# Fitting a nanobody to the antitoxin RelB

A surface that mixes oily and charged side chains poses two problems at once: a binder must cover the nonpolar patches while leaving any buried polar group a partner. The bacterial addiction module antitoxin RelB presented such a surface to a 120-residue nanobody. Every structure and every effect reported here was computed rather than measured.

Target sequence: MAVTFTVRYHSKVVADDIPALSPTWKERVRGAVESKLTLTPENYGKPLRQSLHGYRKLRVGDYRVVFRIERETVYVLAILHRSVVYKKAEERVKGKTF

Starting nanobody: QVQLQESGGGLVQAGGSLRLSCAASGSTIGIIYMGWYRQAPGKEREQVAGIRSNGITNYADSVKGRFTISRDNDTVYLQMNSLKPEDTAVYYCAAERPVGPWSDRIIRYWGQGTQVTVSS

Predicted starting complex, target first:
Amino acid sequence: MAVTFTVRYHSKVVADDIPALSPTWKERVRGAVESKLTLTPENYGKPLRQSLHGYRKLRVGDYRVVFRIERETVYVLAILHRSVVYKKAEERVKGKTF
Amino acid sequence: QVQLQESGGGLVQAGGSLRLSCAASGSTIGIIYMGWYRQAPGKEREQVAGIRSNGITNYADSVKGRFTISRDNDTVYLQMNSLKPEDTAVYYCAAERPVGPWSDRIIRYWGQGTQVTVSS
Repeated sequence: MAVTFTVRYHSKVVADDIPALSPTWKERVRGAVESKLTLTPENYGKPLRQSLHGYRKLRVGDYRVVFRIERETVYVLAILHRSVVYKKAEERVKGKTF
Repeated sequence: QVQLQESGGGLVQAGGSLRLSCAASGSTIGIIYMGWYRQAPGKEREQVAGIRSNGITNYADSVKGRFTISRDNDTVYLQMNSLKPEDTAVYYCAAERPVGPWSDRIIRYWGQGTQVTVSS
């Protein structure tokens, strides 16, 4: 029986990031999160450094899903275009928690 | 389940000012919009002002320049200046959030309302 990870989203992901996605990108990113991060999240994403140490970055086309894994939960910090994701993710890690 | 509690209503003379507050509690993660509506006796509830999670605001034409909406975390404020008798109404706080993180469906929550009465 495979372990299923729970995915939790940062408040700004729910309020800002996801609503800003086009319907097509919303479907693609949702699919990637639900297919890759709920079963074997440790197999995905490139580890991040500096202020984002402990987080990983999953590539979905021009977008990046910044997440970390803790026990059986995946915490999604950001879902943003590659051009802005690092800076905005850094701002969030210092703010409100999940 | 989001609970909204309004305060700051009351009786004021025309030309006066009032500041309404609305505190959100409960499942407030993911609120994308908070705002104020009002309803005078015998009239439909109408939007007064709103503020999105990204800071963008909107106002009814009838209150532009007199009312200012602002937000601090899960509390939204409505500063009402130069009040007129036609501003008399019950003012309701509203908050909106998606049904789920990926849903296009929105749930809107309402406060119980606070009475604002502007005397001549």

Residues are numbered sequentially along each chain, not by an antibody scheme. Initially, the nanobody's CDR1 loop rested on RelB's Ser11 and Ala15, and CDR2 hydrogen-bonded to Ala15 and Asp16. In CDR3, Pro101 and Trp102 met RelB's Tyr9, while Asp104 formed a salt bridge with its Lys26. Each candidate was made from, and compared with, the best design so far, called the working design. All substitutions were in the nanobody.

## Serine 53 to asparagine and proline 98 to arginine

Ser53 in CDR2 hydrogen-bonded to RelB's Asp16 and Ala15 backbone, while Pro98 in CDR3 grazed its Val14. Replacing both brought a predicted loss. No reliable complex emerged, and neither substitution could be blamed separately.

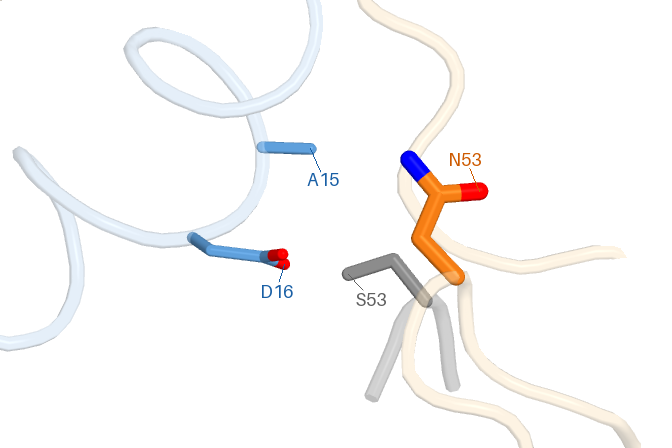
Serine 53 to asparagine beside RelB's Ala15 and Asp16, with the old side chain gray, the new one orange and target residues blue. Only one of the repeated predictions is pictured each time, with dashes for its possible hydrogen bonds; the discussion ignores those that don't recur across predictions.

## Tryptophan 102 to leucine

Trp102 in CDR3 hydrogen-bonded to RelB's Tyr9 and lay against Tyr9, Ile18, Lys26, Val29, Arg30 and Ile79. The leucine candidate was a poorer predicted binder, with an uncertain placement. Leucine, though hydrophobic, probably could not replace the indole ring's broad face and hydrogen-bond donor.

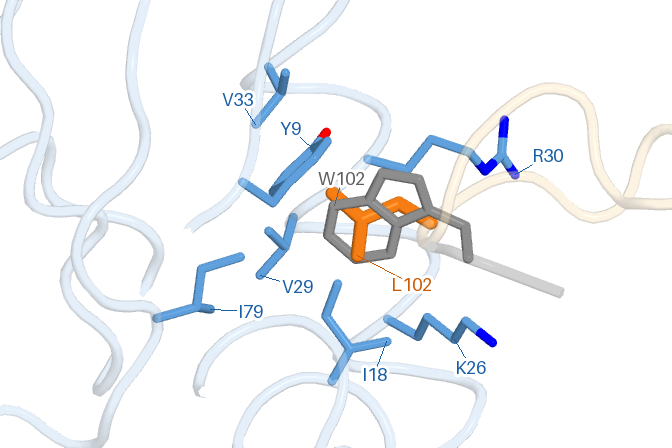
Tryptophan 102 to leucine among RelB's Tyr9, Ile18, Lys26, Val29, Arg30 and Ile79.

## Serine 53 to isoleucine and tryptophan 102 to glutamine

This candidate altered both Ser53, the partner of RelB's Ala15 and Asp16, and the extensively packed Trp102. A predicted loss followed, without a dependable model. Losing the indole may have been enough, but the effects were not separated.

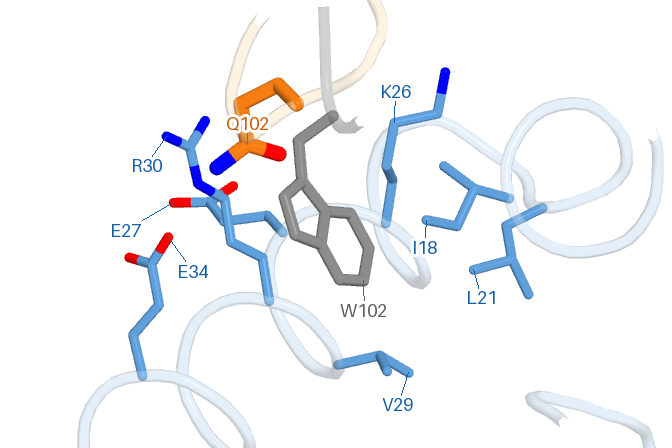
Tryptophan 102 to glutamine near RelB's Ile18, Lys26, Val29 and Arg30, with the candidate laid onto the earlier pose.

## Isoleucine 32 to serine

Ile32 in CDR1 rested against RelB's Ala15. Serine gave a predicted gain, and this became the working design. Ser32 still touched Ala15, and the nanobody's Pro98 now packed against RelB's Val14, although Ile29 left Ser11 and Ser53 lost its bond to the Ala15 backbone. A smaller side chain may have let the loops settle differently against the helix.

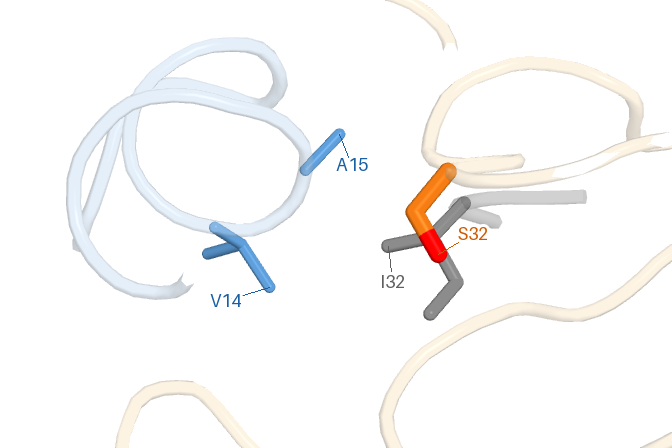
Isoleucine 32 to serine beside RelB's Val14 and Ala15.

## Serine 53 to tyrosine

Ser53 now held a single hydrogen bond, to RelB's Asp16. Exchanging it for tyrosine caused a large predicted loss. The complex could not be modelled with confidence, so the cause was unclear; perhaps this working design could not spare that bond.

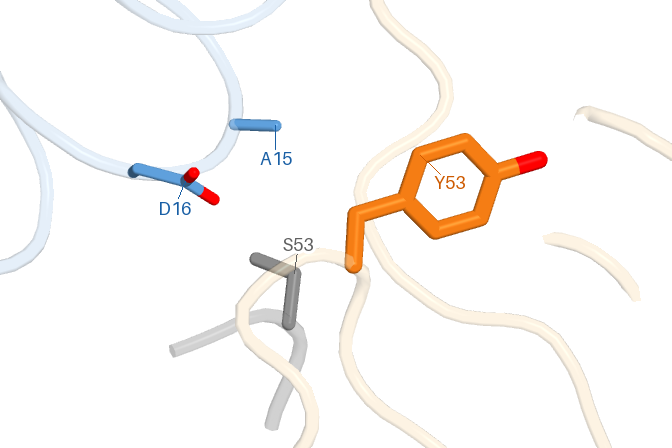
Serine 53 to tyrosine near RelB's Ala15 and Asp16.

## Serine 32 to aspartate

Ser32 lay against the methyl group of RelB's Ala15. With aspartate there, the candidate was a much poorer predicted binder and had no trustworthy orientation. A carboxylate is costly to strip of water, and alanine presumably offered nothing in return.

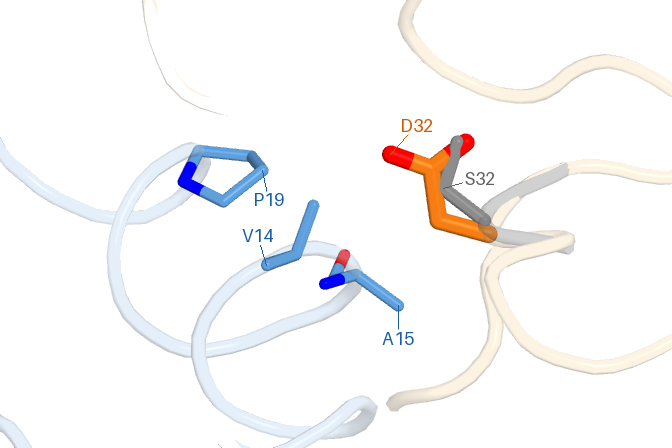
Serine 32 to aspartate near RelB's Val14, Ala15 and Pro19, with the candidate laid onto the earlier pose.

## Serine 32 to isoleucine and asparagine 54 to serine

Ser32 touched RelB's Ala15, and Asn54 in CDR2 only brushed Asp16. Together the substitutions gave a predicted loss. Both new residues kept those contacts, but the nanobody's Pro101 lost its packing against RelB's Val14. This agreed with the earlier preference for serine at 32, though position 54 may have contributed.

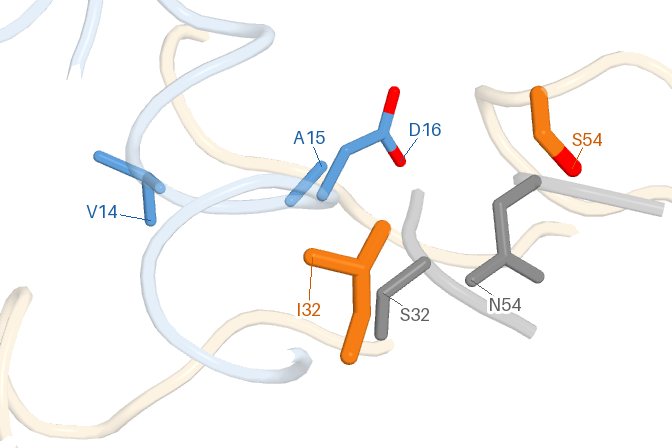
Serine 32 to isoleucine and asparagine 54 to serine beside RelB's Val14, Ala15 and Asp16.

## Isoleucine 29 to tyrosine and asparagine 54 to histidine

In the working design, Ile29 of CDR1 leaned on RelB's Thr97, while Asn54 skimmed Asp16. The pair of substitutions produced a large predicted gain, and both were carried forward.

Tyr29 hydrogen-bonded to the backbone of RelB's Tyr9 and packed against Tyr9, His10, Ser11 and Val14. His54 rested on Asp16, and the backbone of the nanobody's Gly30 gained a hydrogen bond to RelB's Ser11. Tyrosine can cover a surface and bond at its edge, which plausibly helped, but this candidate alone could not apportion the credit.

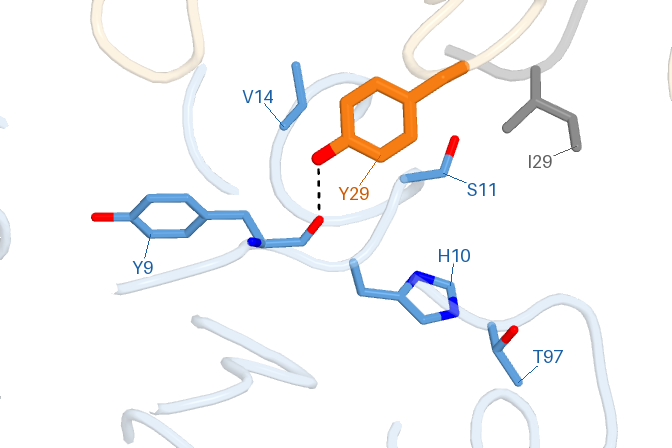
Isoleucine 29 to tyrosine with RelB's Tyr9, His10, Ser11, Val14 and Thr97.

## Serine 32 to valine

Ser32 still faced RelB's Ala15. Valine in its place made a much poorer predicted binder. It retained that contact, but Tyr29 lost touch with RelB's His10, and Gly30 lost its bond to Ser11. Even modest added bulk apparently displaced the neighboring part of CDR1.

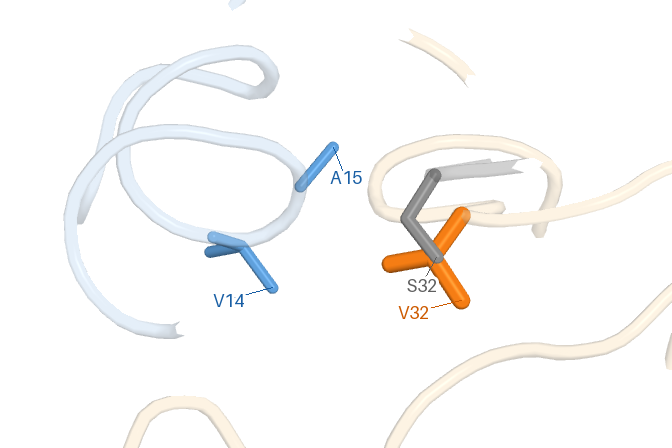
Serine 32 to valine next to RelB's Val14 and Ala15.

## Tyrosine 29 to threonine

Tyr29 spanned RelB's Tyr9, His10, Ser11 and Val14 and bonded to the Tyr9 backbone. Shortening it to threonine led to a large predicted loss. Thr29 reached only Ser11, and a new hydrogen bond from the Ser53 backbone to RelB's Lys12 did not compensate. A hydroxyl without the ring's reach seemed insufficient.

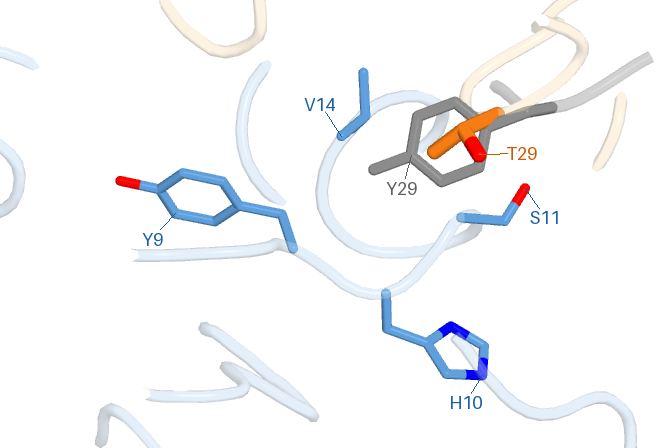
Tyrosine 29 to threonine beside RelB's Tyr9, His10, Ser11 and Val14.

## Tyrosine 29 to lysine

Here lysine replaced the ring that covered RelB's Tyr9, His10, Ser11 and Val14. The predicted loss was large. Lys29 lay against RelB's Thr97 instead, and Gly30 lost its bond to Ser11. Length evidently could not stand in for a flat, rigid ring. The two single replacements supported a role for Tyr29 itself.

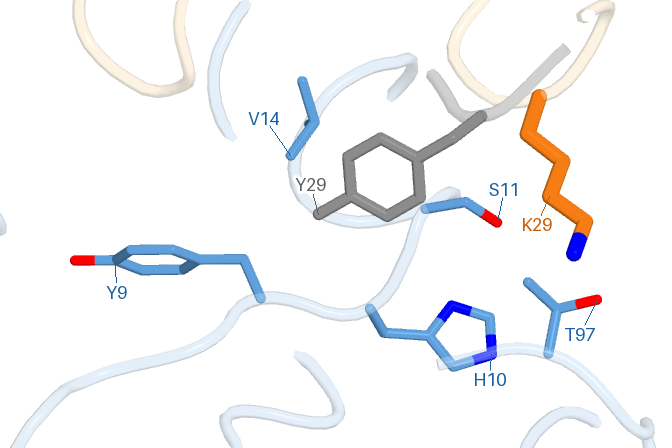
Tyrosine 29 to lysine with RelB's Tyr9, His10, Ser11, Val14 and Thr97.

## Serine 53 to aspartate

The hydroxyl of Ser53 hydrogen-bonded to RelB's Asp16. The aspartate candidate was a far poorer predicted binder and yielded no convincing complex. Setting one carboxylate beside another probably traded a hydrogen bond for repulsion.

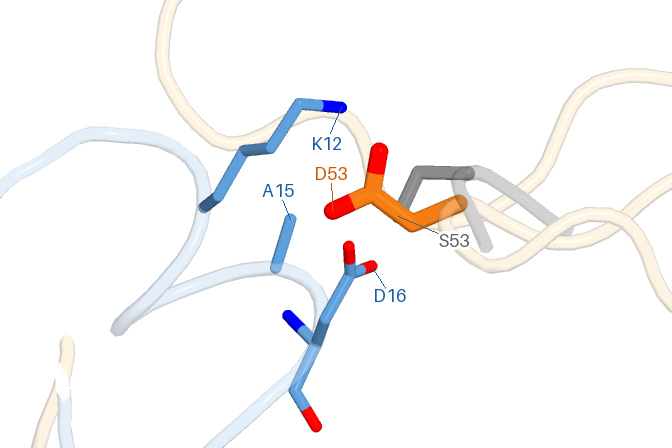
Serine 53 to aspartate near RelB's Lys12, Ala15 and Asp16, with the candidate laid onto the earlier pose.

## Isoleucine 31 to phenylalanine and serine 32 to tyrosine

In CDR1, Ile31 made glancing contact with RelB's Ala15, against which Ser32 packed. Two aromatic replacements brought a large predicted loss. The binding geometry was uncertain; crowding at Ala15 was plausible, but neither ring was tested alone.

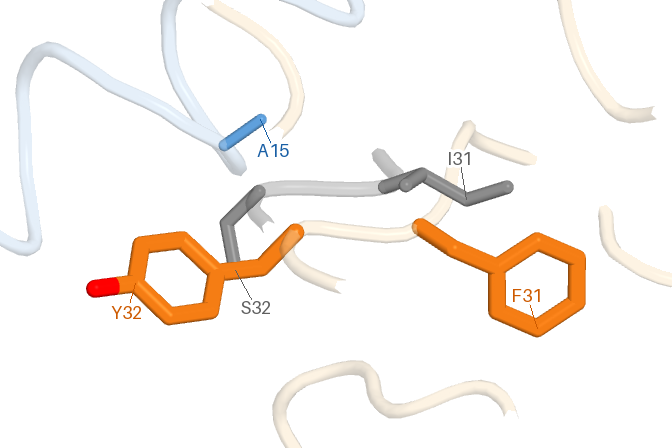
Isoleucine 31 to phenylalanine and serine 32 to tyrosine beside RelB's Ala15.

## Serine 32 to tyrosine and serine 53 to aspartate

These serines met RelB's Ala15 and Asp16, respectively. Changing both gave a much poorer predicted binder that could not be placed reliably. Asp53 had already caused a large predicted loss alone, so little could be learned about Tyr32.

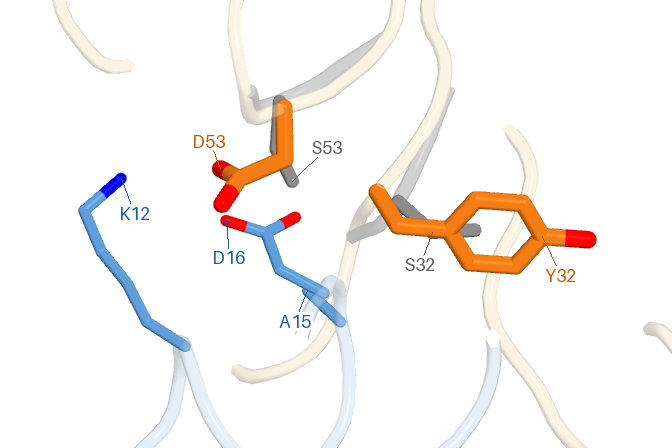
Serine 32 to tyrosine and serine 53 to aspartate near RelB's Lys12, Ala15 and Asp16, with the candidate laid onto the earlier pose.

## Glycine 30 to methionine

Gly30 in CDR1 bonded through its backbone to RelB's Ser11. Methionine caused a large predicted loss. It reached RelB's Val14, but the backbone bond disappeared and Tyr29 lost contact with His10 and Val14. The added side chain seemed to compete with its neighbor.

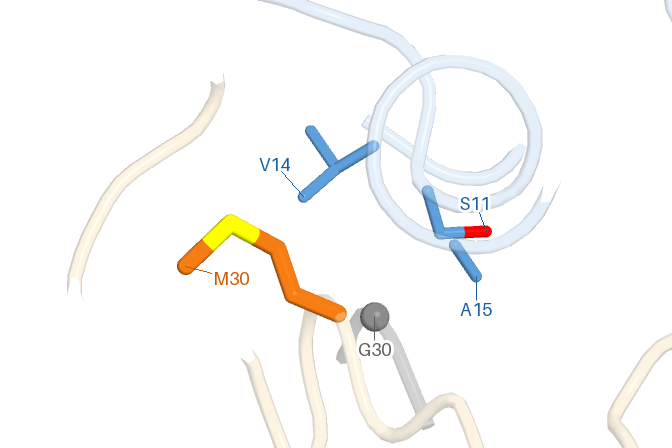
Glycine 30 to methionine beside RelB's Ser11, Val14 and Ala15.

## Proline 101 to valine

Pro101 in CDR3 sat against RelB's Tyr9 and Val14. Valine left predicted binding essentially unchanged, and the working design kept proline. Val101 made the same contacts, suggesting that a compact nonpolar side chain mattered more than proline's ring.

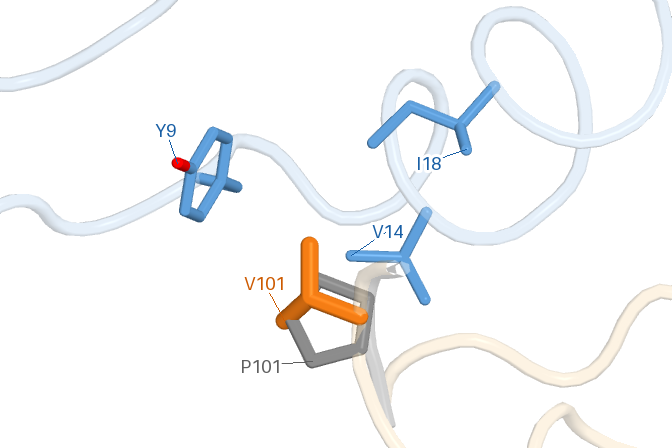
Proline 101 to valine with RelB's Tyr9, Val14 and Ile18.

## Glycine 30 to tyrosine

Tyrosine was placed where Gly30 made its backbone bond to RelB's Ser11. The result was a far poorer predicted binder. Tyr30 bonded to the target's Tyr9 backbone and packed against Ser11 and Val14, but the original bond vanished and Tyr29 left Val14. The new contacts probably came at the expense of a better-fitting loop.

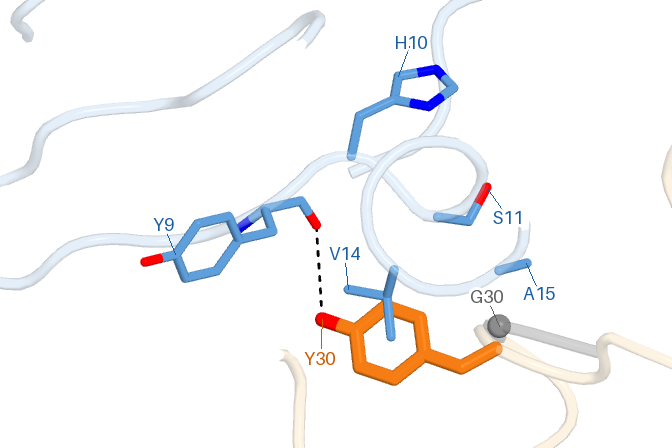
Glycine 30 to tyrosine among RelB's Tyr9, His10, Ser11, Val14 and Ala15.

## Serine 53 to tyrosine

Ser53, still bonded to RelB's Asp16, was again replaced by tyrosine, now alongside Tyr29 and His54. This time there was a predicted gain, and the candidate became the working design.

Tyr53 lay across RelB's Asp16, Pro19 and Ala20, and the His54 backbone gained a hydrogen bond to Asp16. Proline and alanine offer nonpolar surfaces suited to an aromatic ring. The reversal suggested that tyrosine depended on Tyr29, His54 or both, perhaps to steady the complex or supply another partner for Asp16.

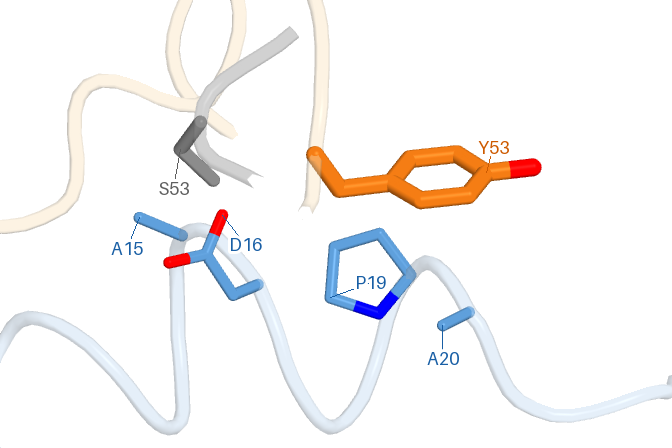
Serine 53 to tyrosine with RelB's Ala15, Asp16, Pro19 and Ala20, the previous binder laid onto the new pose.

## Glycine 30 to leucine and tyrosine 53 to leucine

Gly30 bonded to RelB's Ser11, while Tyr53 covered Asp16, Pro19 and Ala20. Two leucines gave a large predicted loss. Leu30 touched Val14, Leu53 merely grazed Ser11 and Ala15, and Tyr29 lost its packing against His10, Ser11 and Val14. The disturbance resembled that from other side chains at 30, though losing the ring at 53 may have added to it.

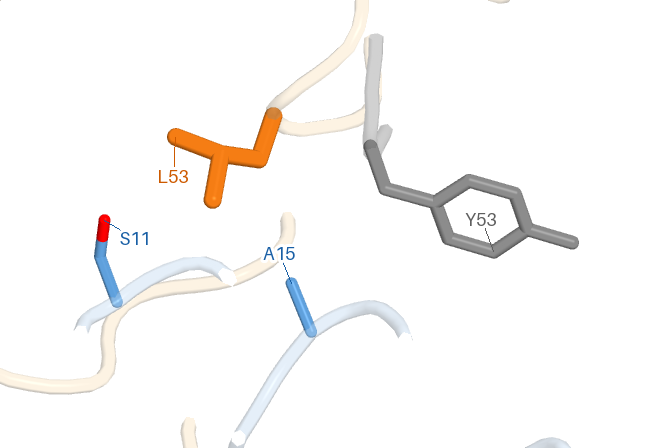
Tyrosine 53 to leucine near RelB's Ser11 and Ala15, with the previous binder laid onto the new pose.

## The final design

The best design carried isoleucine 29 to tyrosine, isoleucine 32 to serine, serine 53 to tyrosine and asparagine 54 to histidine. It was a much better predicted binder than the starting nanobody, with a confidently modelled interface in which Tyr29 also touched RelB's Phe98.

Final nanobody: QVQLQESGGGLVQAGGSLRLSCAASGSTYGISYMGWYRQAPGKEREQVAGIRYHGITNYADSVKGRFTISRDNDTVYLQMNSLKPEDTAVYYCAAERPVGPWSDRIIRYWGQGTQVTVSS

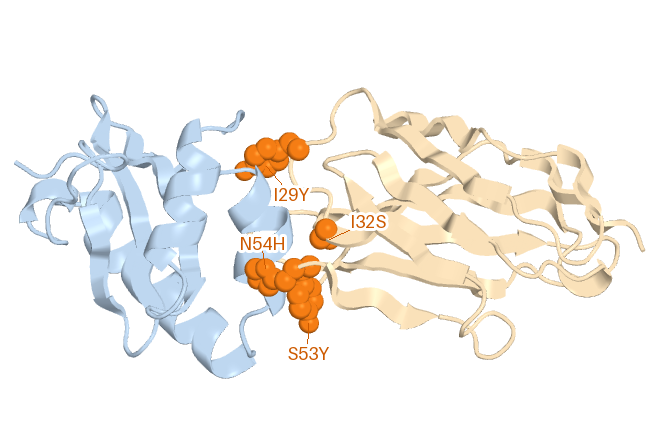
The final complex, with RelB pale blue, the nanobody pale orange and side chains that differ from the start as orange spheres.

## What RelB asks of a binder

The predictions favored three aromatic anchors: Trp102 among RelB's Tyr9, Ile18, Lys26, Val29, Arg30 and Ile79; Tyr29 along its Tyr9, His10, Ser11 and Val14; and Tyr53 over its Asp16, Pro19 and Ala20. Tyr53 helped only once Tyr29 and His54 were present.

Between the anchors, the predictions favored small residues: glycine at 30, bonding through its backbone to RelB's Ser11, and serine at 32, against Ala15. Position 101 accepted either proline or valine. His54 at RelB's Asp16, Pro98 at Val14 and Asp104 at Lys26 completed the modelled interface, though none was tested alone.

The predictions argued against a side chain at 30, added bulk at 32, aspartate at 32 or 53, and giving up the rings at 29 and 102. New contacts were no advantage when they displaced those that a neighboring residue already made.